Side-chain replacements in a minibinder against HTATIP

The target, from the human histone acetyltransferase HTATIP: GSSGSSGGEIIEGCRLPVLRRNQDNEDEWPLAEILSVKDISGRKLFYVHYIDFNRRLDEWVTHERLDLKKIQFPKKEAKTPSGPSSG

The starting 90-residue minibinder: NLEKYLSKEHLEELKRLGVSPRATRFISRLIEEFGFLPMLTEDDGDSILHLTKREGGRQYAYDFNLTKKTLSFYVDGEEIFSRPASWLIQ

All structures and changes in binding described here are computed, and none has been checked by experiment.

The first mutant, M39G, replaces a methionine in the binder's first strand that rests against Ser36, Tyr47 and Trp60 of the target. It is predicted to bind far more weakly than the parent sequence, the best design so far, and is set aside. No reliable complex emerges. Glycine probably leaves this largely aromatic patch uncovered and may also loosen the strand.

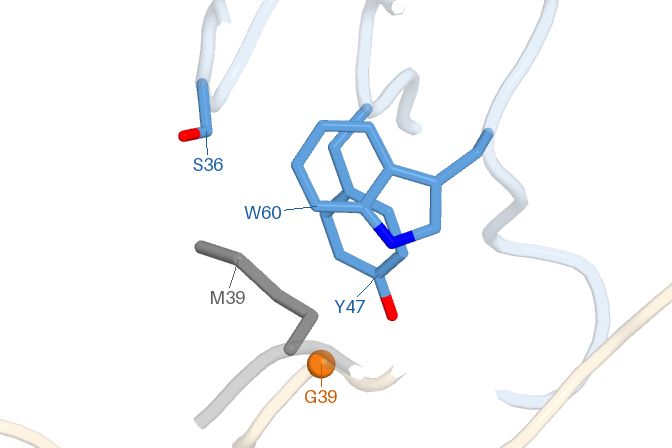
M39G beside target Ser36, Tyr47 and Trp60, with the old side chain gray, the new one orange and target residues blue. Throughout, dashed lines are the polar contacts of just the one model drawn; the text follows the consensus of the predictions, so the two can differ.

In K4A+R54K+A61S, binder Lys4 starts without a steady contact, Ala61 grazes target Arg56, and Arg54 pairs with target Glu59 while lying near Arg20 and against Arg65. Against the parent sequence, this mutant likely loses on binding. Lys54 keeps the salt bridge but not the packing on Arg65, Ala4 brushes target Ile40, and Ser61 still grazes Arg56. Binder Gly77 loses its backbone hydrogen bond to Arg56. These losses may matter, but no single replacement can be blamed.

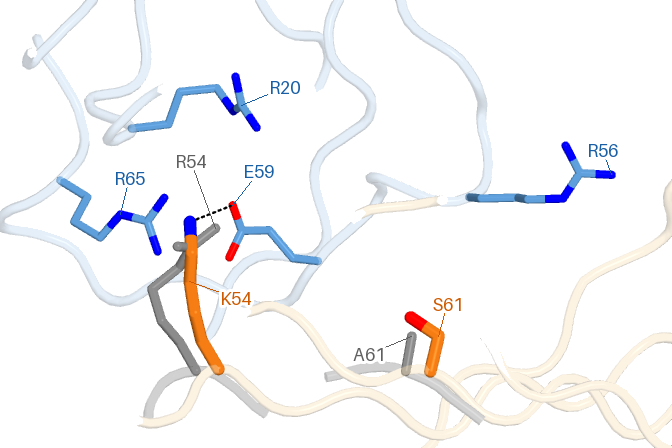
R54K and A61S with target Arg20, Arg56, Glu59 and Arg65.

D43E lengthens a first-strand acid that only skims target Arg55. The mutant should bind about as well as the parent sequence, which is retained. Glu43 now lies against Arg55, but the extra reach apparently adds little without a salt bridge.

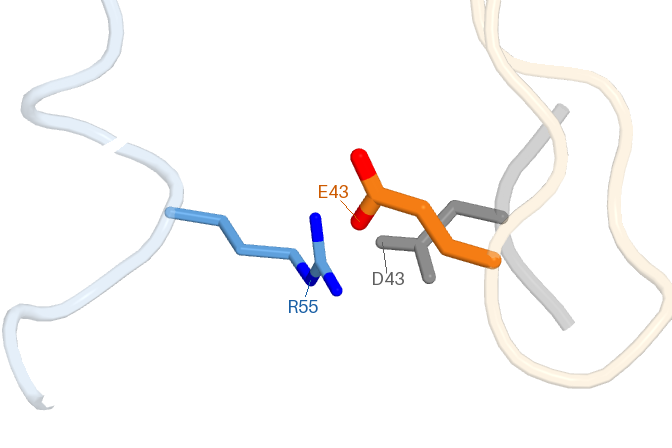
D43E with target Arg55.

L37V+Q59W+D76L alters binder Leu37, which nestles against target Ile40, Leu45 and Trp60; Gln59, which hydrogen-bonds to the backbone of target Arg56 and Asp58; and Asp76, which brushes target Leu57. With these replacements, the predicted complex is much less stable, and its arrangement is uncertain. Valine may be too short for the hydrophobic patch, and tryptophan cannot reproduce glutamine's amide bonds, though the effects are not separable.

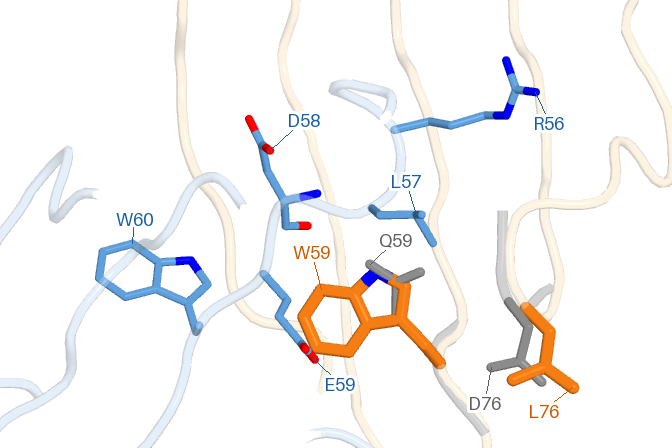
Q59W and D76L, overlaid on the parent pose, with target Arg56, Leu57, Asp58, Glu59 and Trp60.

L37E changes only the leucine that meets target Ile40, Leu45 and Trp60. Compared with the parent sequence, the mutant is expected to bind far more weakly. No dependable pose is found, plausibly because a carboxylate must give up water to sit among nonpolar side chains.

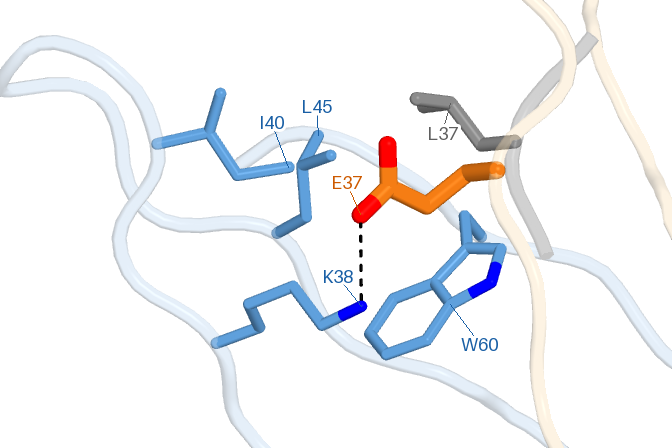
L37E with target Lys38, Ile40, Leu45 and Trp60.

L37F+A61E+Y74K replaces the same leucine along with two binder neighbors of target Arg56: Ala61, which grazes it, and Tyr74, which leans on it. This mutant likely loses heavily to the parent sequence on binding, and it has no well-defined placement. Phenylalanine may crowd the leucine's site, while Lys74 would put a positive charge where a ring supported the arginine. Either could contribute.

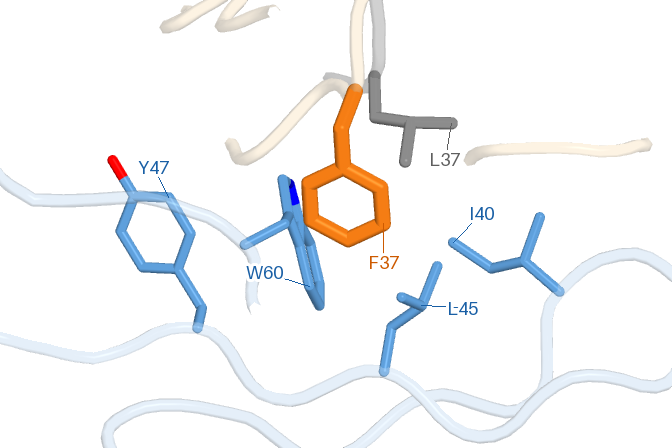
L37F, overlaid on the parent pose, with target Ile40, Leu45, Tyr47 and Trp60.

M39F+D76E+G77N changes the methionine covering target Ser36, Tyr47 and Trp60, the aspartate skimming Leu57, and the loop glycine whose backbone bonds to Arg56. The mutant should bind less avidly than the parent sequence. Its contacts cannot be assigned with confidence. A rigid ring might fit less well than methionine, or the loop might need glycine's flexibility.

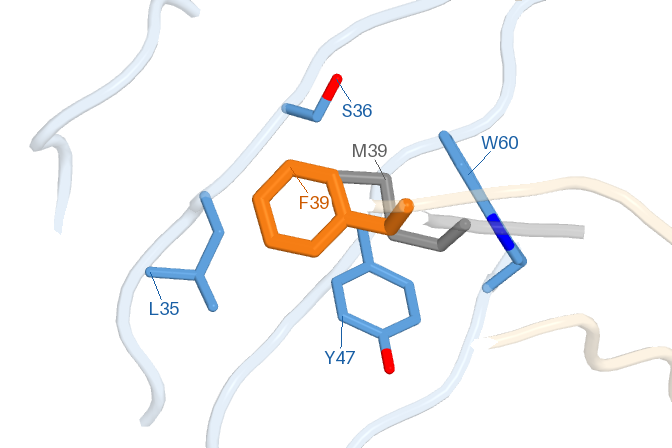
M39F with target Leu35, Ser36, Tyr47 and Trp60.

H10A removes a histidine from the binder's first helix, where it has no steady contact with the target. With this replacement, the complex is predicted to be more stable, and the mutant becomes the parent sequence. Ala10 makes no steady contact either, but binder His50 now presses on target Arg56 and hydrogen-bonds to the Asp58 backbone. The effect seems indirect, perhaps because alanine favors the helix and steadies the fold.

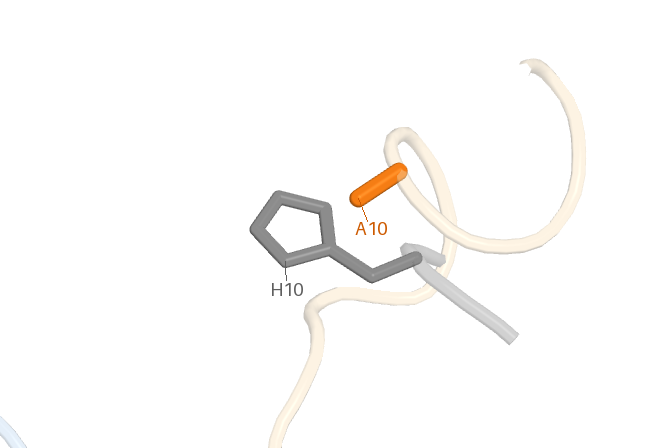
H10A, with no target residue near enough to be drawn.

D63E extends a third-strand aspartate at the fringe of target Arg56. Relative to the new parent sequence, predicted binding is weaker. Glu63 still only grazes the arginine, while binder His50 loses its packing on target Tyr47 and Arg56 and its bond to the Asp58 backbone. The longer acid may disturb its neighbors without gaining anything itself.

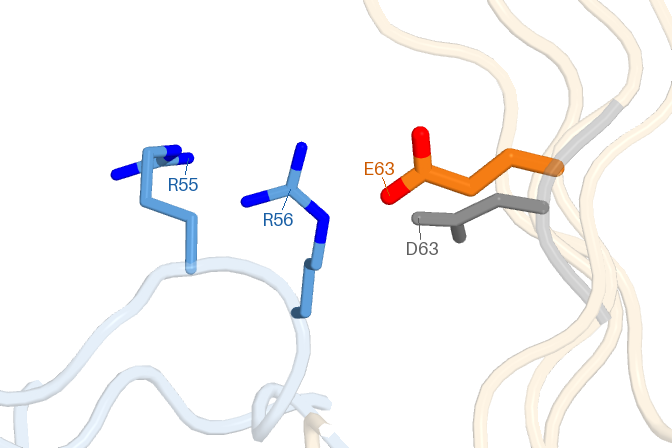
D63E with target Arg55 and Arg56.

H50K replaces that second-strand histidine, which in the parent sequence touches target Tyr47 and Arg56 and bonds to the backbone of Arg56 and Asp58. The mutant likely loses on binding by a wide margin, with no credible pose. Lysine lacks a flat ring and would probably be repelled by target Arg55 and Arg56.

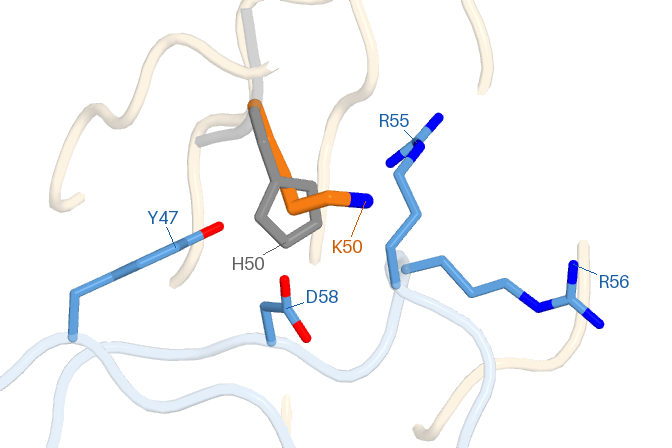
H50K, overlaid on the parent pose, with target Tyr47, Arg55, Arg56 and Asp58.

D43E+Q59M+G77R affects three binder contacts. Asp43 now forms a salt bridge with target Arg55, Gln59 rests on Leu57 and bonds to the backbone of Leu57 and Asp58, and the Gly77 backbone bonds to Arg56. The mutant should bind far less avidly than the parent sequence, and its position is unresolved. Since D43E alone was tolerated earlier, suspicion falls on losing the glutamine amide or adding an arginine near Arg56.

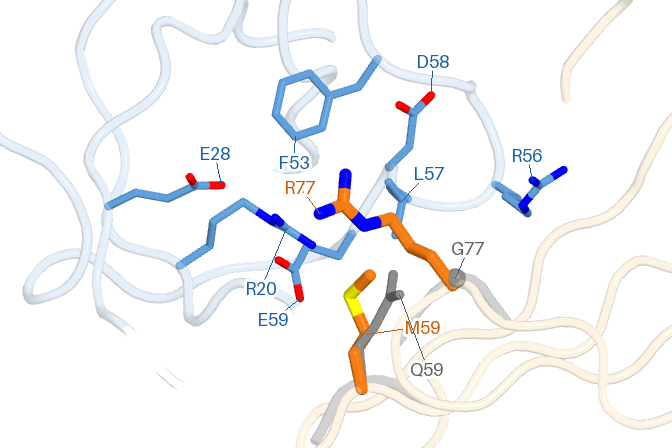
Q59M and G77R, overlaid on the parent pose, with target residues including Arg56, Leu57 and Asp58.

H50F returns to the histidine that contacts target Tyr47, Arg56 and the Asp58 backbone. With phenylalanine here, the modelled complex is more stable, and the replacement joins H10A in the parent sequence. Phe50 lies against Arg56 without the histidine's hydrogen bonds, and binder Gln59 loses its bond to the Leu57 backbone. A neutral aromatic face seems to matter more than those bonds, consistent with the attraction between rings and arginine.

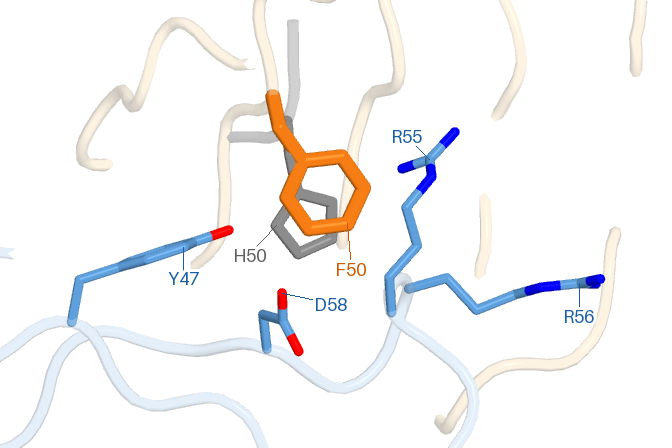
H50F with target Tyr47, Arg55, Arg56 and Asp58.

M39Y+D43E+F73K replaces the methionine on target Ser36, Tyr47 and Trp60, together with binder Asp43 and Phe73, neither of which has a steady contact at this stage. The mutant is predicted to bind more tightly than the parent sequence, and all three replacements are carried forward. Tyr39 covers target Leu35, Ser36 and Tyr47, and Lys73 stays off the interface. Binder Glu43 and Asp63 form salt bridges with target Arg56, while Thr41 and the Glu42 backbone hydrogen-bond to Arg55. Backbone bonds from binder Pro38 to Trp60 and from Gly77 to Arg56 disappear. Better engagement of the two arginines may outweigh these losses, although the credit cannot be divided.

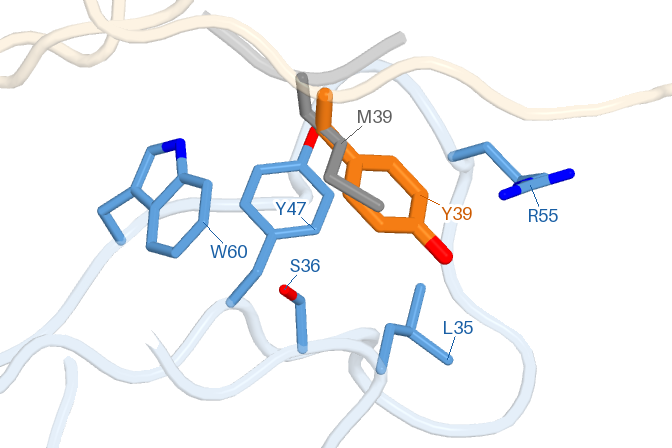
M39Y with target Leu35, Ser36, Tyr47, Arg55 and Trp60.

L37W+F50L+G77V alters binder Leu37, now on target Ile40 and Trp60; Phe50, on Arg55 and Arg56; and Gly77, whose backbone now bonds to Asn54. Against the parent sequence, this mutant likely suffers a large loss of binding, and no trustworthy complex results. Tryptophan may be too bulky, leucine offers the arginines no ring, and valine may strain the loop. Any of these could be responsible.

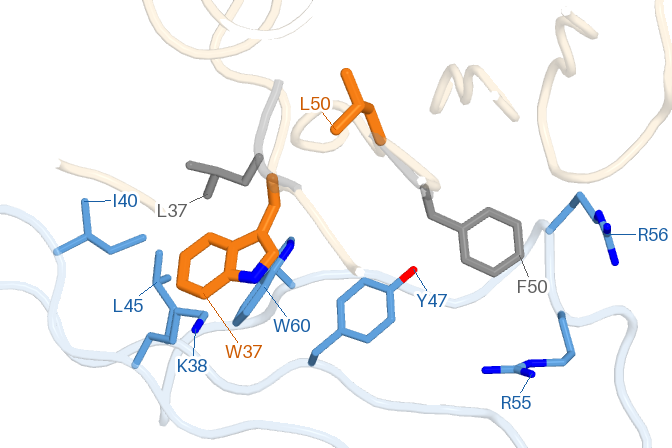
L37W and F50L, overlaid on the parent pose, with target residues including Ile40, Arg55, Arg56 and Trp60.

I48D puts an acid in place of a second-strand isoleucine that brushes target Arg56. The mutant should bind much as the parent sequence does, and it is not adopted. Binder Asp48 pairs with target Arg55, Glu43 switches from Arg56 to Arg55, and Gly77 regains its bond to Arg56. However, binder Thr41 and Glu42 lose their bonds to Arg55, so the new charge seems merely to exchange one set of interactions for another.

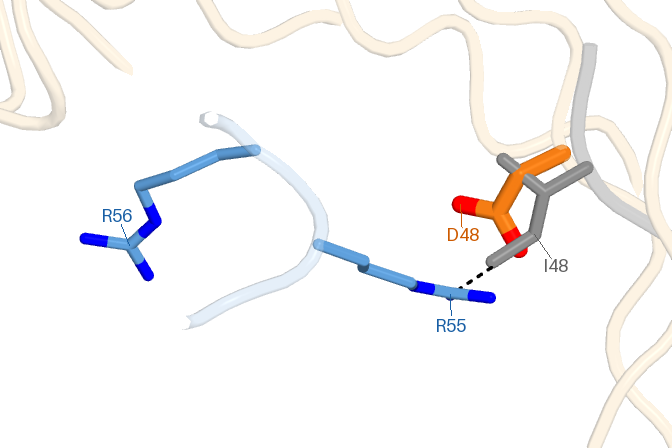
I48D with target Arg55 and Arg56.

Y39F removes the hydroxyl from the binder tyrosine lying on target Leu35, Ser36 and Tyr47. With this replacement, the complex is expected to be far less stable, and no clear pose survives. The hydroxyl evidently matters on this ring, but the contacts do not show why, as no hydrogen bond to the target is seen for it.

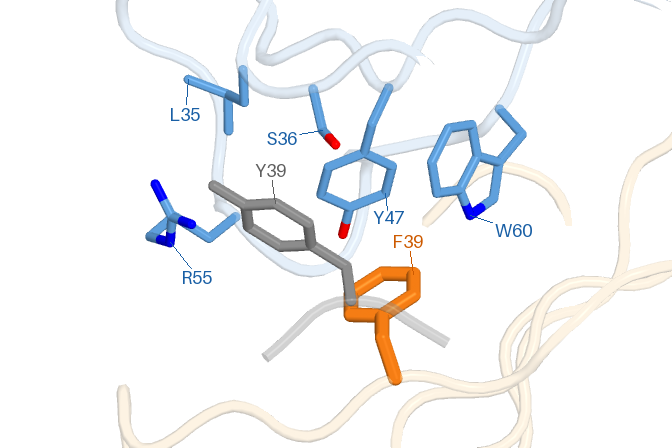
Y39F with target Leu35, Ser36, Tyr47, Arg55 and Trp60.

The best design overall is H10A+M39Y+D43E+H50F+F73K, which has a confidently modelled interface and is predicted to bind far better than the starting design.

Its sequence: NLEKYLSKEALEELKRLGVSPRATRFISRLIEEFGFLPYLTEEDGDSILFLTKREGGRQYAYDFNLTKKTLSKYVDGEEIFSRPASWLIQ

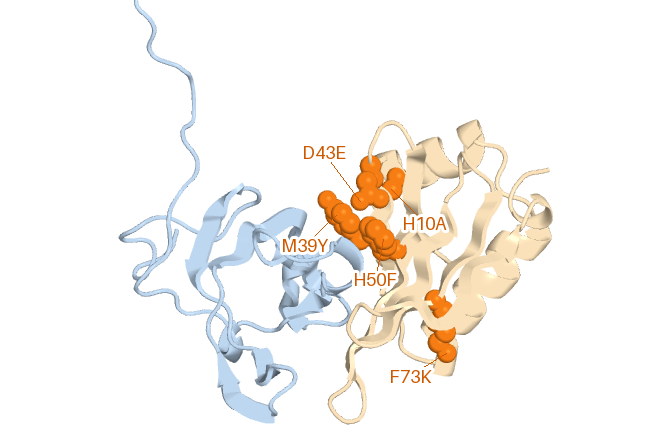
The final complex, with the target pale blue, the binder pale orange and side chains that differ from the start as orange spheres.

For this target, the predictions favor a binder that covers a hydrophobic patch and surrounds the neighboring Arg55 and Arg56. On the patch, they favor leucine at binder position 37, against target Ile40 and Trp60, and tyrosine at 39, against Leu35, Ser36 and Tyr47. Methionine also serves at 39, whereas glycine and phenylalanine fare poorly. Around the arginines, they favor a ring at binder position 50, preferably phenylalanine, supported by Tyr74, Thr41, Glu43 and Asp63. Away from the interface, alanine is preferred to histidine at 10.

Binder Gln59, which bonds to the target backbone, Gly77 in the loop and Arg54, which pairs with target Glu59, seem worth keeping, though each was changed only alongside other residues. The predictions argue against an acid at 37, lysine at 50 and a longer acid at 63, and they show no benefit from an extra acid at 48.